The target is an AA1-like domain-containing protein from Cryptococcus.

Target sequence: MLFNAPALFTTTLLALTASTSPVSAIDYRLLANKPGSGSIESFKISFKTQCPFFNPTNNTDANHRSTFFVPGDWQGQNTDSKALVYCTYTNPNGTVFAVTRELVNSLGGSFA

Starting nanobody (VHH), numbered sequentially along the chain: EVQLVESGGGLVQPGGSLRLSCAASGFTFSPLVMSWVRQAPGKGLEWIGRIYTNGNIKYNPSLKSLVTISRDNSKNTLYLQMNSLRAEDTATYYCATLVYDLESEEFREYWGQGTTVTVSS

Nothing here is measured in an assay; all structures and effects on binding are computed predictions.

Should P31L and S35F be made in the nanobody's CDR1, recognition of the target is predicted to improve. Binder Pro31 only grazes target Gln50, whereas leucine rests against it. Binder Ser35 hardly reaches target Leu13, whereas phenylalanine meets the target's Leu13, Leu16 and Phe53, all natural partners for a nonpolar ring. The binder shifts, bringing its Phe27 onto target Ile45, its Leu45 onto target Phe9 and its Arg50 into a hydrogen bond with the backbone of target Leu16. Added nonpolar contact may explain the gain, though neither edit can be credited alone. Both enter the baseline, the best design so far.

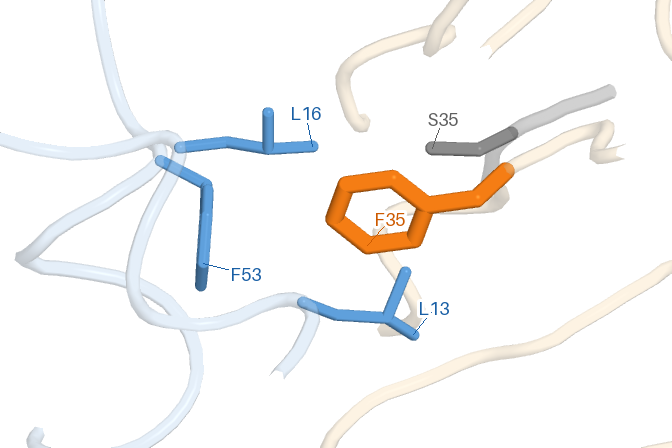
S35F beside target Leu13, Leu16 and Phe53, with the old side chain gray, the new one orange and target residues blue. Here and below, any dashes link polar atoms that lie close in one sampled model; the text goes by what most predictions agree on, which may be fewer bonds.

Relative to the baseline, F27I with V99Y is predicted to bind worse. In CDR3, Tyr99 settles against target Ile45, which valine only brushed, but in CDR1, Ile27 loses the hold that phenylalanine had on that same helix residue. A ring supplied from position 99 seems a poor substitute for one at 27. The baseline stands.

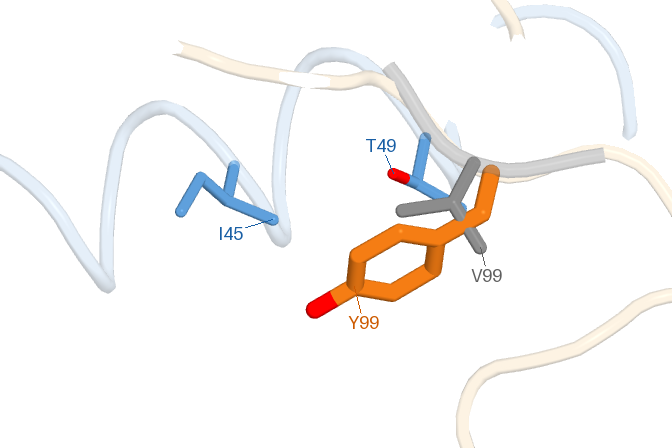
V99Y with target Ile45 and Thr49.

Introduce V33P and Y100F, and the result is a predicted decline in binding. Binder Pro33 still touches target Phe53, and binder Phe100 keeps tyrosine's contacts with target Lys48 and Thr49, including the backbone hydrogen bond. Elsewhere some contacts form, but the binder's Phe27, Thr53 and Leu98 part from target Ile45, Gln50 and Leu14, respectively. Contacts at the edited sites do not explain the decline, and neither edit is kept.

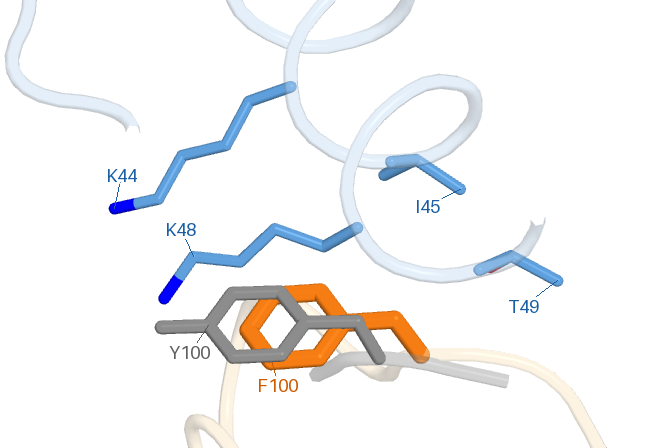
Y100F with target Lys44, Ile45, Lys48 and Thr49.

Pairing L31Y with T97H gives a predicted loss of affinity. Binder Tyr31 has a backbone hydrogen bond to target Gln50 in place of leucine's packing, while binder His97, like threonine, only skims target Leu13. The binder's Tyr94 gains target Phe9, but its Phe27, Arg50 and Thr53 lose their partners. Those losses may outweigh the gains, and the baseline is unchanged.

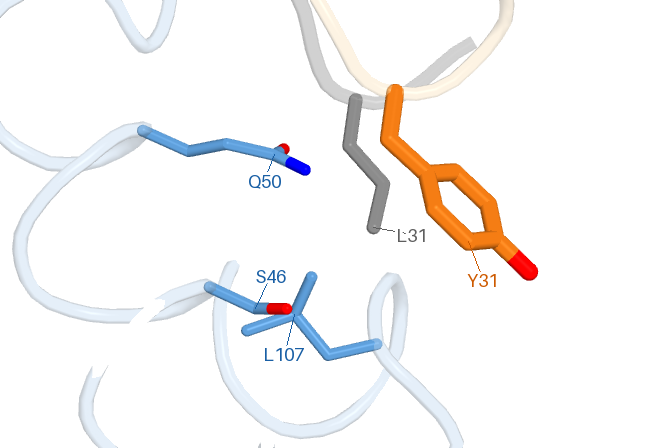
L31Y with target Ser46, Gln50 and Leu107.

The variant carrying F27L and Y100R is expected to bind the target far worse. It cannot be placed reliably on the target, so only the old contacts offer guidance. Two binder rings are removed from one target helix: Phe27 from Ile45, and Tyr100 from Lys48 and Thr49. Arginine could also bring a positive charge close to target Lys48. Both edits are dropped.

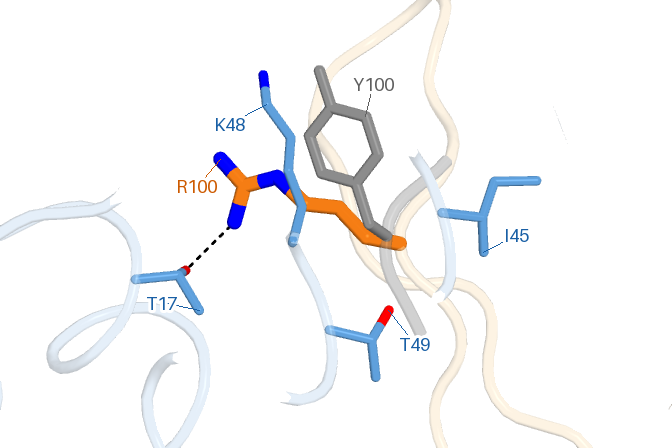
Y100R with target Ile45, Lys48 and Thr49.

Should L98H and L102Q be made, recognition is expected to deteriorate sharply. In the baseline, binder Leu98 lies among target Leu13, Leu14 and Phe53, and binder Leu102 lies against target Glu41, Lys44 and Ile45. Even glutamate and lysine offer a leucine some hydrocarbon surface along their stems. Polar replacements plausibly suit these CDR3 sites less well, but no dependable complex emerges to show it. The baseline keeps both leucines.

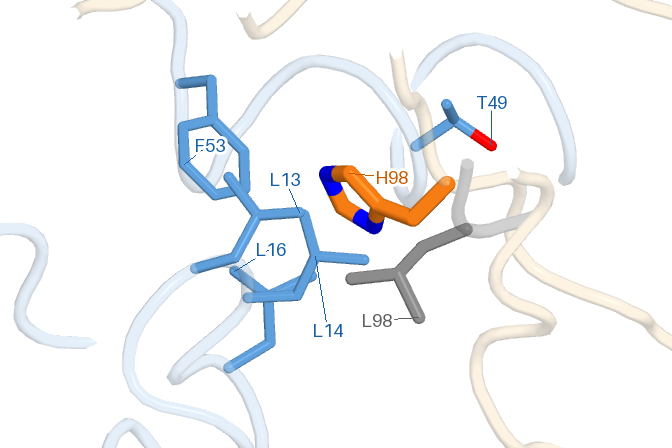
L98H with target Leu13, Leu14 and Phe53.

Relative to the baseline, Y100M with E109Q is predicted to bind much worse, and its position on the target is uncertain. Flexible methionine replaces the flat ring that covered target Lys48 and Thr49. Glutamine removes the charge of binder Glu109, which was hydrogen-bonded to the backbone of target Leu13. Either could be responsible, and neither is retained.

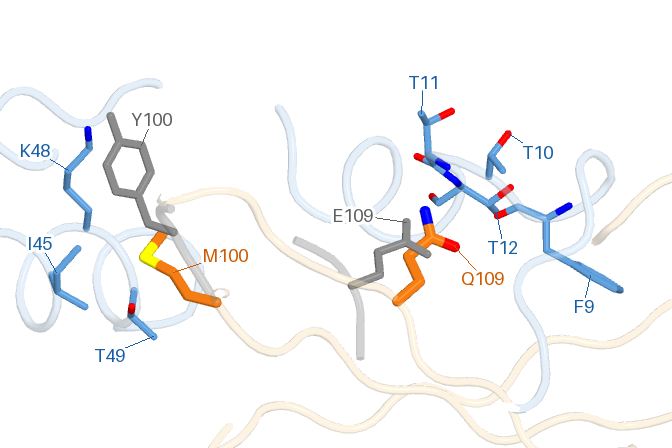
E109Q and Y100M with target Phe9 to Thr12, Ile45, Lys48 and Thr49.

Introduce F27D and N54D, and modelled binding declines. Short, charged Asp27 gives up the binder's contact with nonpolar target Ile45. In CDR2, Asn54 had a hydrogen bond to the backbone of target Asn55, a residue that aspartate scarcely touches, perhaps because its side chain lacks the amide's hydrogen-bond donor. This step leaves the baseline as it is.

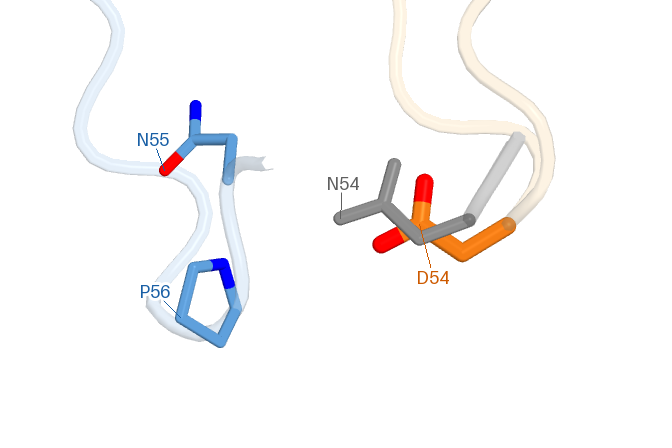
N54D with target Asn55 and Pro56.

Combining R50P and L98N leads to a predicted affinity loss. Binder Pro50 cannot make arginine's hydrogen bond to the backbone of target Leu16, and binder Asn98 keeps target Phe53 but leaves Leu13 and Leu14. As the binder moves, its Thr53 gains a hydrogen bond to target Gln50, while its Phe35 and Trp47 lose target Leu16. The cost may come from proline's backbone constraint or from a polar amide beside an aromatic ring. The pair is set aside.

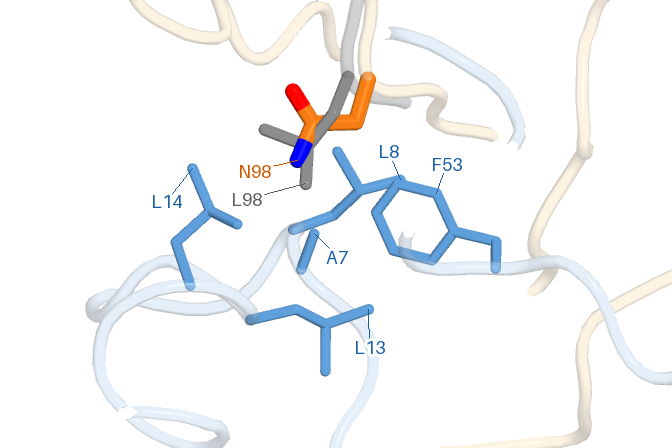
L98N with target Leu13, Leu14 and Phe53.

The Y52L and V99Q variant is expected to bind about as well as the baseline. Binder Leu52 takes over tyrosine's contact with target Phe53, suggesting that a ring is not essential there. Binder Gln99 reaches target Ile45, while the binder's Phe27 loses that residue and its Arg50 loses the bond to target Leu16. Gains and losses may cancel, and the baseline stays.

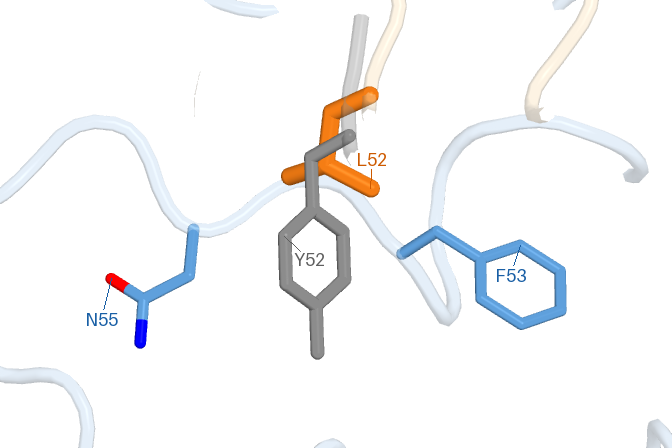
Y52L with target Phe53 and Asn55.

Should Y52F and L102V be made, predicted recognition deteriorates severely, leaving no trustworthy arrangement of the two proteins. Phenylalanine preserves the ring that binder Tyr52 laid against target Phe53, so suspicion falls more on valine, which may be too short to span target Glu41, Lys44 and Ile45. The step does not separate the two edits, and both are discarded.

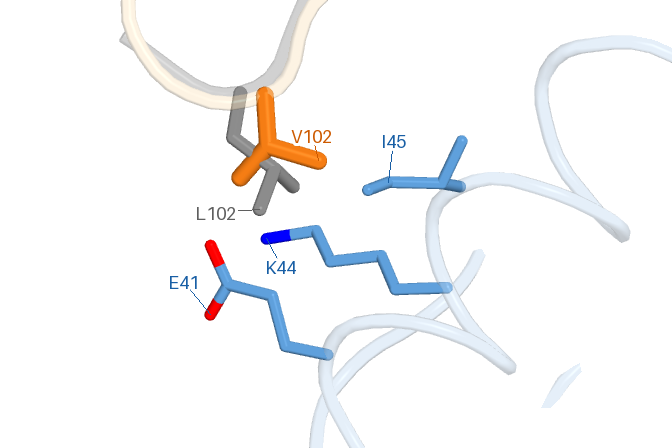
L102V with target Glu41, Lys44 and Ile45.

Relative to the baseline, F27T with F35L is predicted to bind worse. Binder Thr27 makes no lasting contact where phenylalanine met target Ile45, and binder Leu35 keeps target Leu13 but not Leu16 or Phe53. The binder's Thr53 gains a hydrogen bond to target Gln50, while its Leu45, Arg50 and Leu98 each lose a contact. Isoleucine, aspartate and threonine at binder position 27 all lose target Ile45, which suggests that the ring's reach matters. Neither edit goes forward.

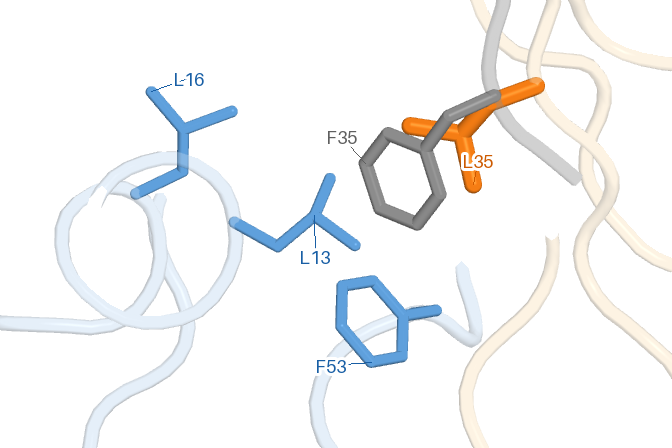
F35L with target Leu13, Leu16 and Phe53.

Introduce V33F and F107E, and what follows is a steep fall in predicted binding, with no credible docking geometry. Binder Phe107 had rested against target Leu14, Lys48, Thr49 and Pro52, where a carboxylate may be costly to bury despite the lysine. A ring in place of binder Val33 could also crowd target Phe53. The baseline holds.

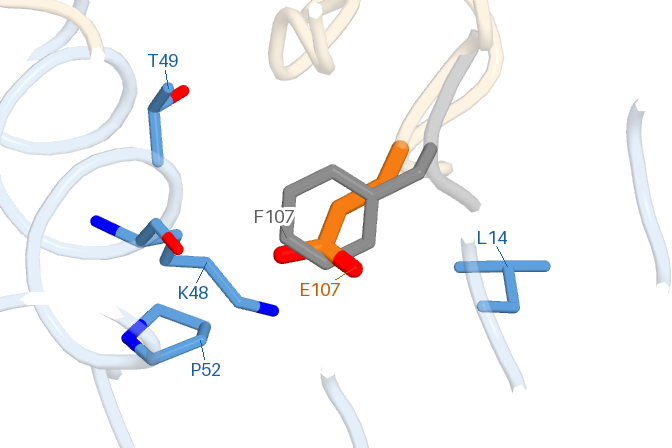
F107E with target Leu14, Lys48, Thr49 and Pro52.

Making L98P together with F107L yields a predicted affinity gain. Both CDR3 positions now touch less of the target: binder Pro98 keeps only target Phe53, and binder Leu107 only target Pro52. The binder shifts, its Tyr100 gains target Ile45, and its Phe35, Leu45 and Arg50 give up contacts with target Phe9 or Leu16. Proline restricts the backbone and may help seat CDR3 along the target helix, though the contacts alone do not establish why the pair helps. The target's N-terminal segment appears dispensable in this arrangement. Both edits join the baseline.

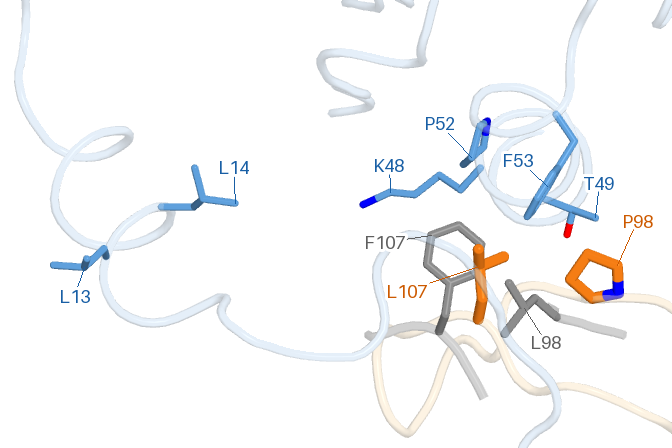
F107L and L98P with target Leu13, Leu14, Lys48, Thr49, Pro52 and Phe53.

The variant with T53F and L107A is expected to bind far worse than this new baseline. Phenylalanine at binder position 53 spreads across target Gln50, Phe54 and Ser106, but forfeits threonine's hydrogen bond to Gln50. In the shifted complex, binder Ala107 meets target Leu16 instead of Pro52. The wider CDR2 contact apparently cannot make up for the lost bond, the shortened CDR3 side chain, or both. The edits are not kept.

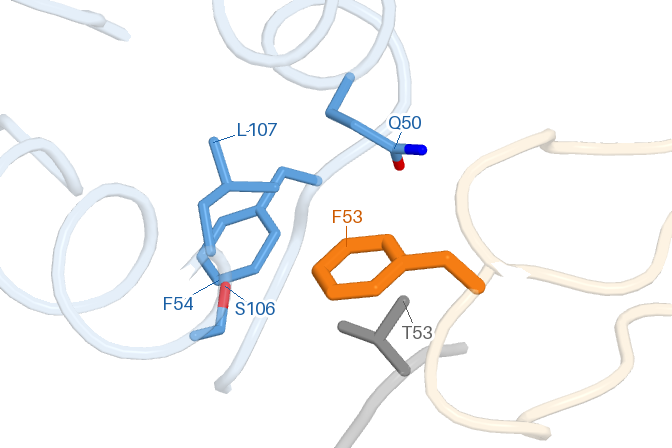
T53F with target Gln50, Phe54, Ser106 and Leu107.

Should V33W and N56H be made, recognition is predicted to deteriorate greatly. Binder Trp33 still meets target Phe53, but its bulk may cause the accompanying shift of the binder. Binder Asn56 had bonded to the backbone of target Asn55 and leaned on target Asn58, whereas histidine makes only glancing contact with that loop. The baseline is unaltered.

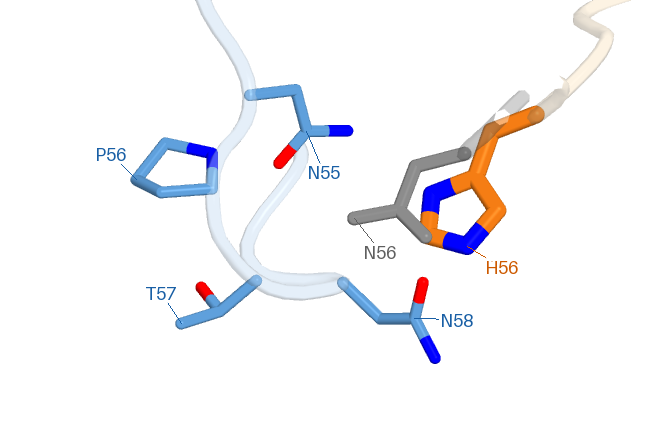
N56H with target Asn55, Pro56, Thr57 and Asn58.

Relative to the baseline, F35S with I57V is predicted to bind better. Binder position 35 returns to serine and gives up its remaining contact, with target Phe53, while binder position 57 has no stable contact before or after. The binder settles a little differently, and direct contacts do not explain the gain. Phe35 arrived in one favorable pair and leaves in another, so any value it had may have depended on the earlier CDR3. Both edits are carried forward.

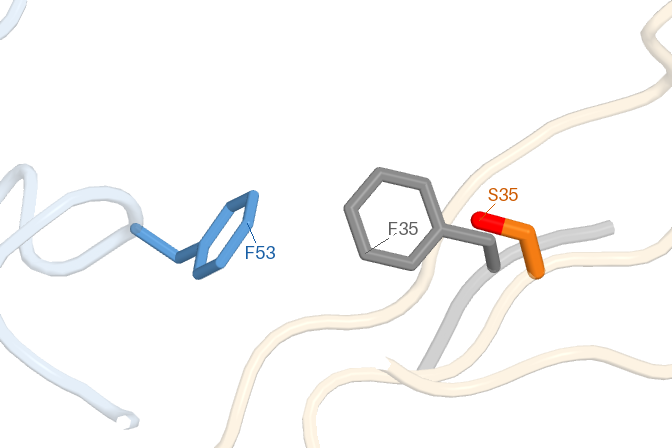
F35S with target Phe53.

Introduce Y100I and L107N, and the outcome is a large decline in computed binding. Binder Tyr100 had covered target Lys44, Ile45, Lys48 and Thr49; isoleucine keeps only the latter two and loses the backbone hydrogen bond to Thr49. Binder Leu107 had lain on target Pro52 and Phe53. With the binder now docked in a different way, its Asn107 hydrogen-bonds to target Lys48 and, backbone to backbone, to target Thr67. These bonds seem a poor exchange for the lost packing, and the baseline remains.

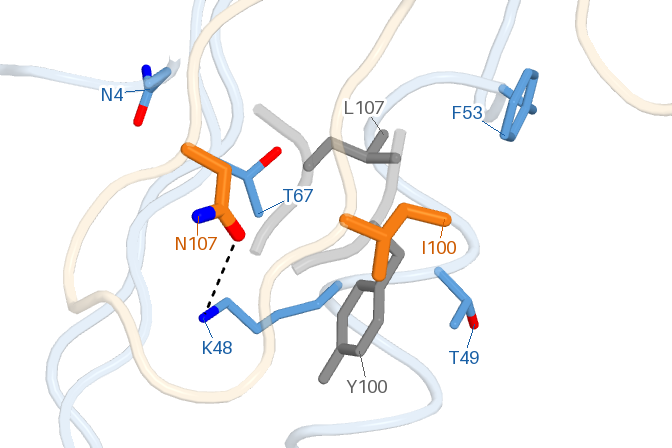
L107N and Y100I with target Lys48, Thr49, Phe53 and Thr67, the old binder laid onto the new pose.

Pairing R50V with Y100D brings a heavy predicted loss of affinity, and no reliable complex is obtained. Binder Arg50 by now only brushes target Phe53, so the likelier cause is replacing binder Tyr100 with a small, charged side chain that cannot cover the same stretch of helix. That remains an inference from a paired change, and neither edit is adopted.

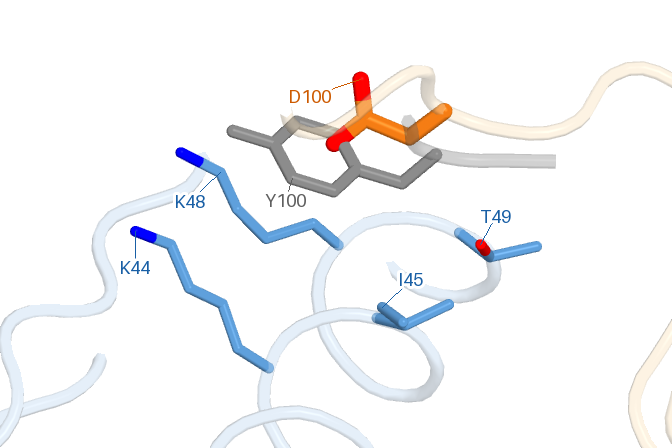
Y100D with target Lys44, Ile45, Lys48 and Thr49, the variant laid onto the earlier design's pose.

The best design overall differs from the start by P31L, I57V, L98P and F107L. It is predicted to bind far better than the starting nanobody, and its interface is modelled with confidence.

Final sequence: EVQLVESGGGLVQPGGSLRLSCAASGFTFSLLVMSWVRQAPGKGLEWIGRIYTNGNVKYNPSLKSLVTISRDNSKNTLYLQMNSLRAEDTATYYCATPVYDLESEELREYWGQGTTVTVSS

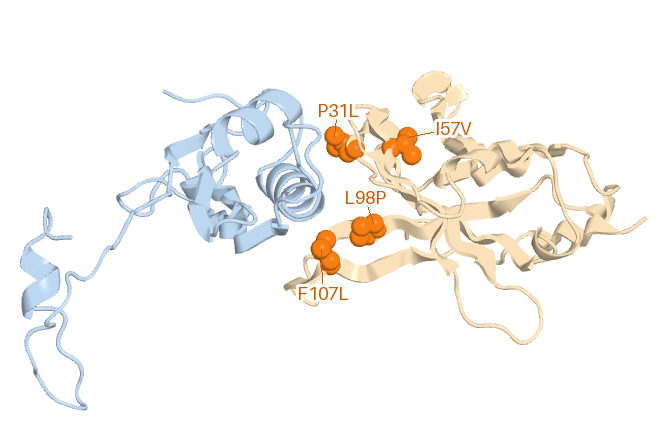
The whole final complex, with the target pale blue, the binder pale orange and side chains that differ from the start as orange spheres.

The predictions favor a binder that covers two neighboring parts of the target, the helix from Glu41 to Gln50 and the loop residues Pro52 and Phe53. Along the helix, they favor aromatic rings at binder positions 27 and 100, with Phe27 on target Ile45 and Tyr100 across target Lys44, Ile45, Lys48 and Thr49. Beside these, a full-length leucine at binder position 102 reaches target Glu41, Lys44 and Ile45. Backbone hydrogen bonds link binder Tyr100 to target Thr49 and binder Leu31 to target Gln50.

Around the target's Pro52 and Phe53, the preference is for nonpolar binder side chains of modest size, namely Val33, Pro98 and Leu107, along with Tyr52, where leucine also appears tolerable. Designs that keep the binder's small polar Thr53, Asn54 and Asn56 are predicted to fare better than their variants that replace them.

Because edits come in pairs, each single-position preference is an inference. Taken together, the predictions argue against removing the rings at binder positions 27 and 100, shortening Leu102 or Leu107, putting polar or charged groups at 98, 102 or 107, and enlarging Val33. They also give little reason to pursue contact for its own sake, since the best design lets go of the target's N-terminal leucines and is still expected to bind better.